Antibody Fv variants against a Xanthomonadaceae SMI1/KNR4 family protein

The target was an SMI1/KNR4 family protein from Xanthomonadaceae: MNTWQPITVEELNALIAEQLVDCSADQQEFFERFKVAPYLVPIARLGNTETVFIVAEAGDLVLYYEDVEEGFNISGLSPDGAIATPHCEQWELRHALIHLAVA

The starting Fv, with VH and VL each numbered sequentially, was: VH: QVQLVQSGAEVKKPGSSVKVSCKASGYNFNDYFIEWVRQAPGQGLEWMGIIFPAIDLIDYNQRFKGRVTITADESTSTAYMELSSLRSEDTAVYYCARVFLFTIPGGDLWGQGTLVTVSS VL: DIVMTQTPLSLSVTPGQPASISCRSSQSVVRSKGYIRLHWYLQKPGQSPQLLIYEVSNRASGVPDRFSGSGSGTDFTLKISRVEAEDVGVYYCMQNLKSRATFGQGTKLEIK

This is the structural model for those sequences.
Amino acid sequence: MNTWQPITVEELNALIAEQLVDCSADQQEFFERFKVAPYLVPIARLGNTETVFIVAEAGDLVLYYEDVEEGFNISGLSPDGAIATPHCEQWELRHALIHLAVA
Amino acid sequence: QVQLVQSGAEVKKPGSSVKVSCKASGYNFNDYFIEWVRQAPGQGLEWMGIIFPAIDLIDYNQRFKGRVTITADESTSTAYMELSSLRSEDTAVYYCARVFLFTIPGGDLWGQGTLVTVSS
Amino acid sequence: DIVMTQTPLSLSVTPGQPASISCRSSQSVVRSKGYIRLHWYLQKPGQSPQLLIYEVSNRASGVPDRFSGSGSGTDFTLKISRVEAEDVGVYYCMQNLKSRATFGQGTKLEIK
């Protein structure tokens, strides 16, 4: 039976390490500047409250991994610390960093 | 050599359109933003918009919304800016530039400028 | 839009004297602590603009150390410790916080 499971912090760290190989030196330096130890925040998913990992913070925006869509996404946080604007982007890290830099 | 080379000067009538090209060479076009900036005679710099070709990320100065279209062709390493419904106030030198975004290992890079003259 | 206001709009300086240009933004250009999206450009006569200072205080490659930048929040300053003849041109501050960049009006520097 094929059952989806939330990404673990260990799996996420391995994914980040893998995807950093595809980033330019400038993108890697940018991520290093703004990265955080991954931490969980609430996200609304079709009538449910679930969690996702934040992996970087730049101002009022956070970079989080959407493990259902298997992509990095950007959002602000609501006053109670949840993802304010859930999205379904399937961005690889190198592309998500570009979006974060311009936001 | 690392450079941005723009298309030549244009003379246009009011109500027409102009499309300026910006060809990059000597670096990986897909790793950088291209922005467009114009400068009317004797005036300051005015930002028009930006594109990141690899992911089709585009944004515009809302002052130009509906008149400016920015595109890129990755296969020719060329960015384009098209301005429609031209007015005499659109007479300016139009620049493309490779934008510093992450850190500054390569610095900033500007095209030579393209003079667009709108006259009846 | 974030409005960038430069003062003075024109500056005439005797060679060897210092110069100072102010730039004020209508809103904060601070993305985060230590990440300020405020930059300075120089346009020499007949040339395209060139990056001079990025993120408030970092000199671009090849920029002499007589140029320095400072400031925070909404108030920023470009200083030239000793003006030389090659420094003539128009200086622009620019912010590129969020999706829309804006330039100041420019400050024309001339040798007296």

All structures were computed rather than measured, so every effect on binding is a prediction.

The first round tried VH F102P in CDR-H3 and gave a predicted loss. The phenylalanine had lain against target D26, Q27, F30, L97, I98 and A101, bridging two helical stretches. The proline variant could not be placed reliably, but losing so broad a contact surface, while also constraining the loop backbone, probably accounted for the result.

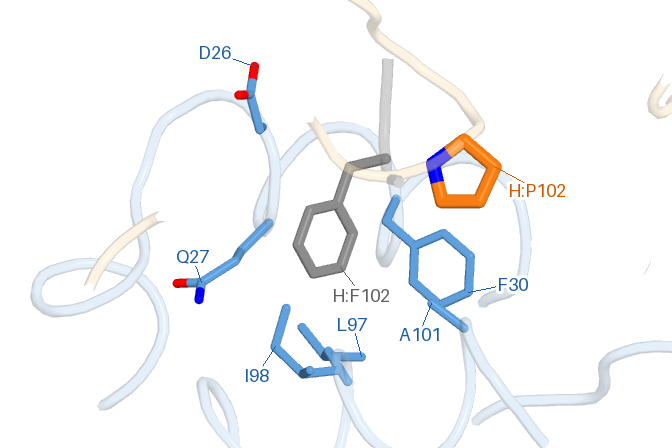
VH F102P, with the old side chain in gray, the new one in orange, and target D26, Q27, F30, L97, I98 and A101 in blue. In every panel, a dashed line is a polar contact in that particular model; some don't hold up in repeat predictions, and the text doesn't count them.

VH F33Y, in CDR-H1, produced a large predicted loss. The original ring had rested on target I98 and V102. With no dependable binding mode for the variant, I could only infer that this hydrophobic spot offered the added hydroxyl too little room or no hydrogen-bond partner.

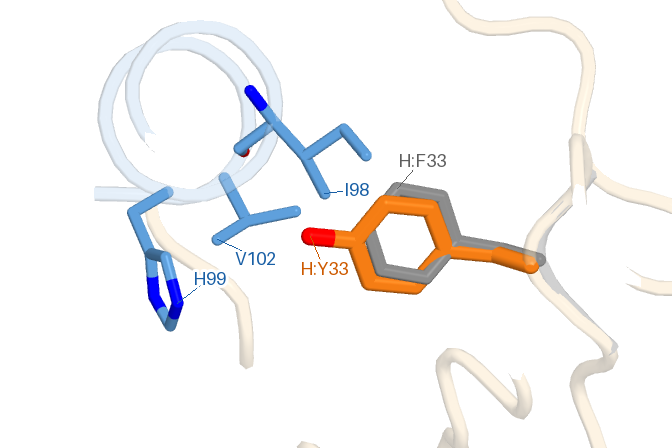
VH F33Y laid onto the earlier design's pose, beside target I98, H99 and V102.

Next door, VH Y32K left predicted binding about the same. The tyrosine had only grazed target D26, whereas the lysine formed a salt bridge with it, and VH T103 gained a hydrogen bond to target E29. The cost of stripping water from these groups may have offset the new interactions.

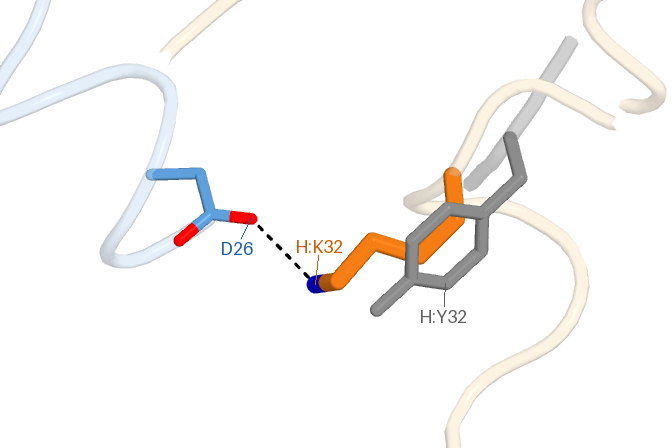
VH Y32K beside target D26.

A predicted loss followed VL Y35K in CDR-L1. The tyrosine had packed against target F30, R33 and F34, and the variant's placement was uncertain. Lysine presumably replaced the ring poorly among those aromatics, and it would have brought a positive charge near target R33.

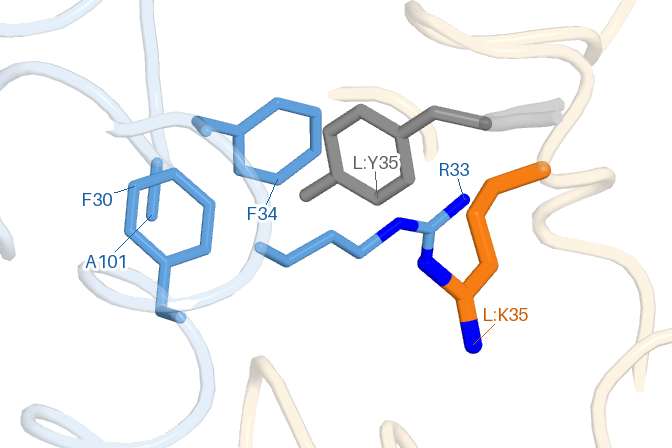
VL Y35K with target F30, R33, F34 and A101.

VH T103N, in CDR-H3, made no appreciable difference to the prediction. Threonine had hydrogen-bonded to target D26 and leaned on E29, while asparagine bonded to target R33 instead. That looked like an even trade of polar contacts, and the starting design remained the running best.

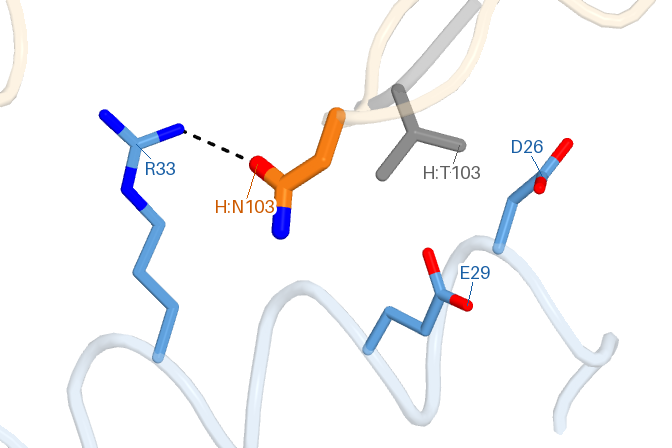
VH T103N with target D26, E29 and R33.

VL R31F, in CDR-L1, brought a predicted gain and became the running best. The arginine had made hydrogen bonds to the backbone of target L100 and A101, plus a main-chain bond with target G59. Phenylalanine instead nestled among target F30, F34, A58 and A101. VL S32 also came against target F34, although VH L57 lost touch with target V102. Covering this patch of rings and methyl groups was apparently worth more than the backbone bonds.

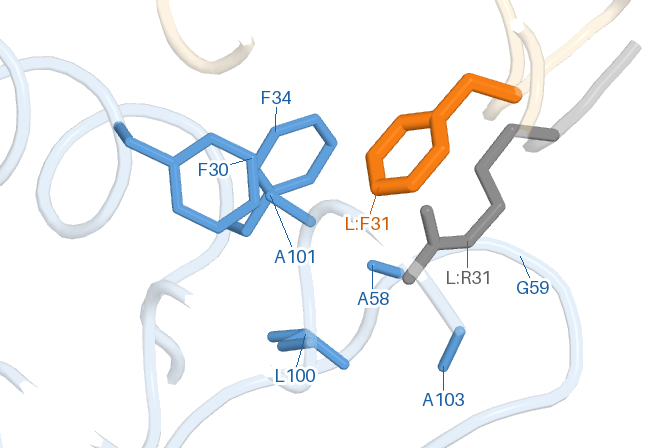
VL R31F with target F30, F34, A58, G59, L100, A101 and A103.

At the same position, VL F31G registered a predicted loss. Glycine, with no side chain, kept no lasting contact with the target. Other contacts shifted, with VH T103 bonding to target D26 and VH F33 leaving target V102, but the uncovered hydrophobic patch was the simplest explanation.

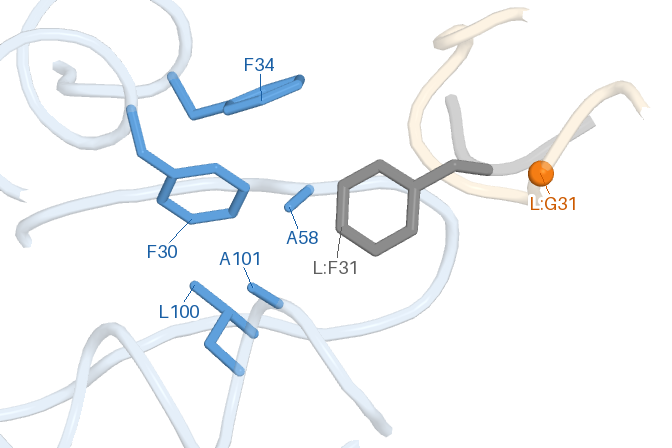
VL F31G with target F30, F34, A58, L100 and A101.

In CDR-L3, VL K98I led to a predicted loss. The lysine had lain against A103, the target's last residue, while isoleucine only brushed target V102 and A103. The shorter, branched side chain may have lacked the reach, and its greater hydrophobicity did not compensate.

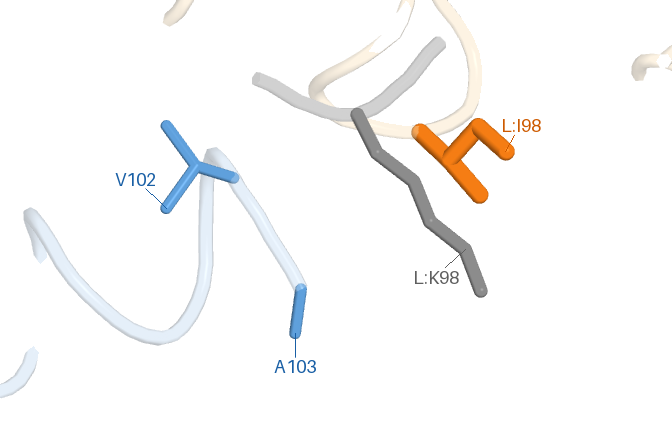
VL K98I beside target V102 and A103.

The next round, VH A54D in CDR-H2, yielded a predicted gain and joined VL R31F in the running best. Alanine had made only glancing contact with target H95, whereas aspartate formed a salt bridge with target R94. Nearby, VH L57 picked up target H99 and V102, while VH I55 and F102 came off target I98. Giving the arginine a polar partner was the likely benefit.

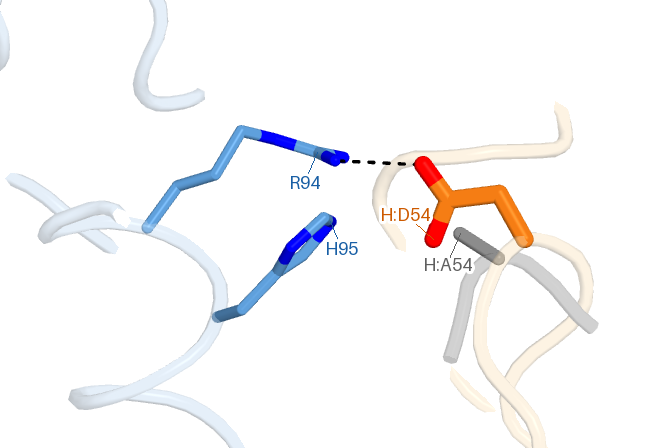
VH A54D beside target R94 and H95.

Further along that loop, VH L57D came out as a predicted loss. Leucine had covered target H99 and V102, but aspartate scarcely reached the histidine. Although VH F102 regained target I98, a short, charged side chain seemed ill suited to this largely nonpolar part of the helix.

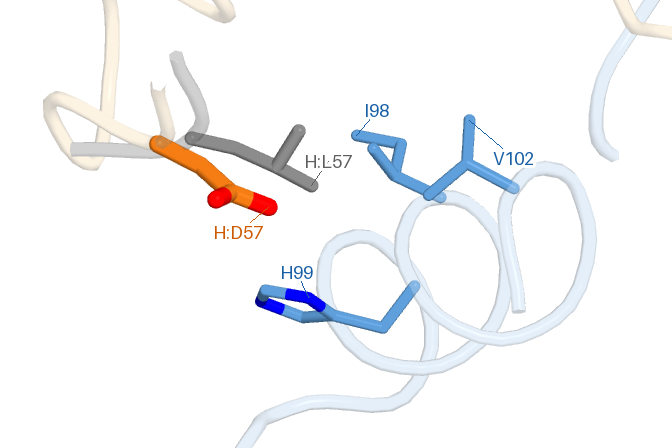
VH L57D with target I98, H99 and V102.

With VH D54S, predicted binding held about level. A hydrogen bond to target R94 replaced the salt bridge, VH I55 and F102 returned to target I98, and VH I55 left target H99. This suggested that a neutral polar partner for the arginine could serve about as well as a charged one. The running best kept its aspartate.

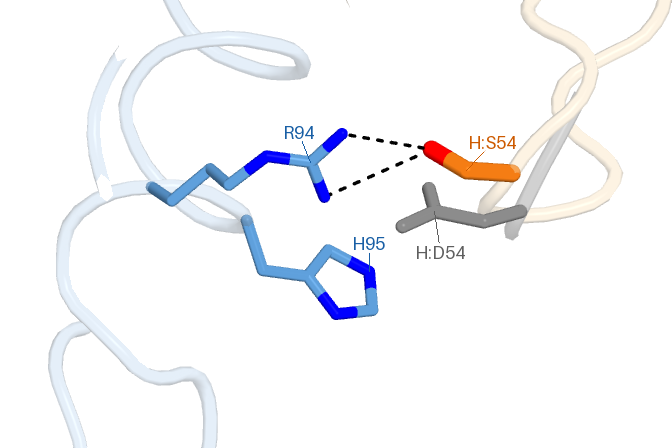
VH D54S beside target R94 and H95.

VH P105H, in CDR-H3, was essentially neutral in the prediction and was not kept. In the running best the proline had no persistent target contact. Histidine lay against target D26 and E29 and hydrogen-bonded to the latter, but these additions brought no evident benefit, perhaps because water already satisfied those carboxylates.

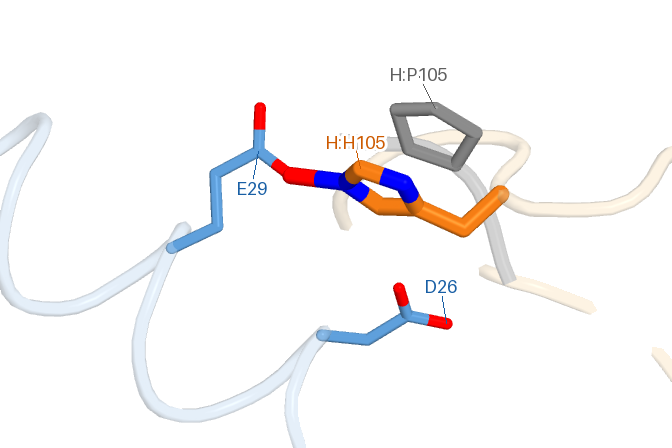
VH P105H beside target D26 and E29.

VH D54E gave neither a predicted gain nor a loss. The longer glutamate preserved the salt bridge to target R94 and also reached target H95, packing against it and forming a hydrogen bond. Aspartate, serine and glutamate thus fared alike, which pointed to their shared polar contact with the arginine as the useful feature. Aspartate again stayed.

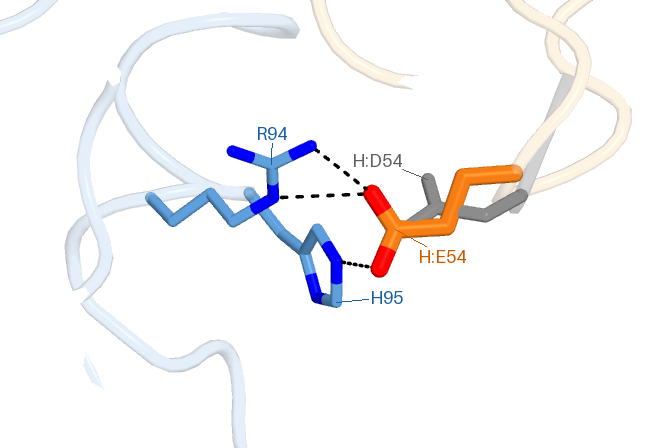
VH D54E beside target R94 and H95.

VH F100D, in CDR-H3, delivered a large predicted gain and was carried into the running best. The phenylalanine had made no consistent contact with the target. The aspartate sat against target D26, a pairing of like charges that would ordinarily be unfavorable. Elsewhere, VH I55 and F102 recovered target I98 and VH T103 hydrogen-bonded to target D26, while VH I55 left target H99 and the salt bridges from VH D31 to target R94 and from VL E55 to target R33 disappeared. The mutation may have let the loop settle better, but the contacts did not explain a gain of this size.

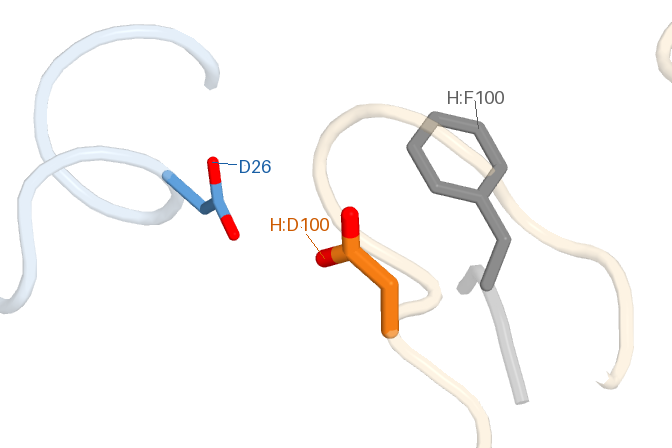
VH F100D beside target D26.

Back in CDR-L1, VL F31I resulted in a predicted loss. Isoleucine retained target A58 and made a main-chain hydrogen bond with target G59, but gave up the ring's contacts with target F30, F34 and A101. Changes elsewhere, including the restored salt bridge from VL E55 to target R33, did not make up the difference. Since phenylalanine had also outperformed arginine and glycine here, the patch appeared to favor a broad aromatic ring over hydrophobicity alone.

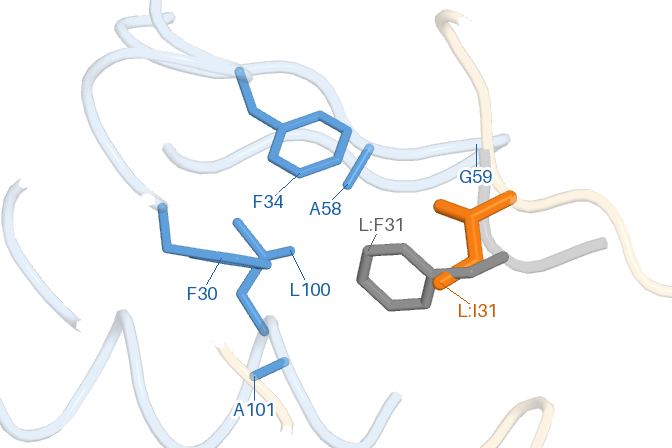
VL F31I with target F30, F34, A58, G59, L100 and A101.

VH Y32F, in CDR-H1, left the prediction effectively unchanged and was not retained. Both rings merely skimmed target D26, so the hydroxyl seemed dispensable. Together with the earlier lysine, this marked the position as a tolerant one.

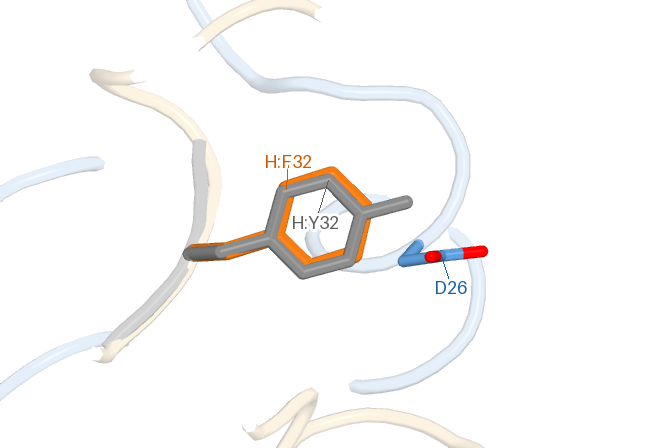
VH Y32F beside target D26.

The best design overall was VL R31F + VH A54D + VH F100D, a large predicted gain over the start, with a confidently modeled interface: VH: QVQLVQSGAEVKKPGSSVKVSCKASGYNFNDYFIEWVRQAPGQGLEWMGIIFPDIDLIDYNQRFKGRVTITADESTSTAYMELSSLRSEDTAVYYCARVDLFTIPGGDLWGQGTLVTVSS VL: DIVMTQTPLSLSVTPGQPASISCRSSQSVVFSKGYIRLHWYLQKPGQSPQLLIYEVSNRASGVPDRFSGSGSGTDFTLKISRVEAEDVGVYYCMQNLKSRATFGQGTKLEIK

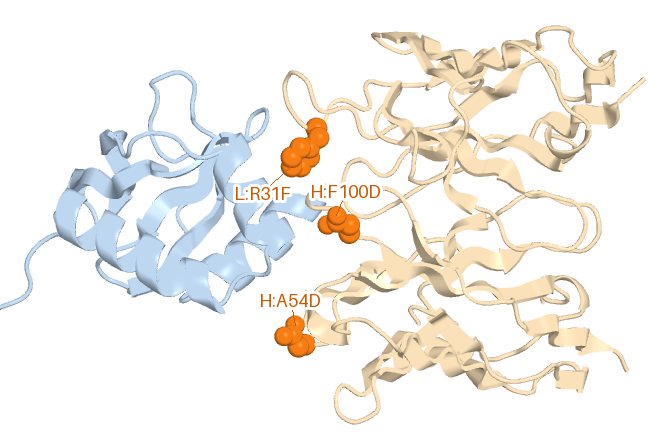
The whole final complex, with the target in pale blue, the binder in pale orange, and the side chains that differ from the start as orange spheres.

Taken together, the predictions favored a binder that covered the nonpolar faces of the target's helices with aromatic rings. VH F102 spanned target F30, I98 and A101, VH F33 sat on target I98 and V102, and VL F31 and Y35 gathered around target F34. Leucine at VH 57 extended that cover to target H99, with VH F52 and I55, which were never varied, alongside. Around this core, the predictions preferred an acidic or hydrogen-bonding side chain at VH 54 to meet target R94, lysine over isoleucine at VL 98, and, strongly though for unclear reasons, aspartate over phenylalanine at VH 100.

The substitutions to avoid, on the same predictions, were tyrosine at VH 33 above all, proline at VH 102, lysine at VL 35, aspartate at VH 57, and arginine, glycine or isoleucine in place of the ring at VL 31. New polar contacts from VH 32, 103 or 105 to target D26, E29 or R33 were tolerated but offered no predicted gain.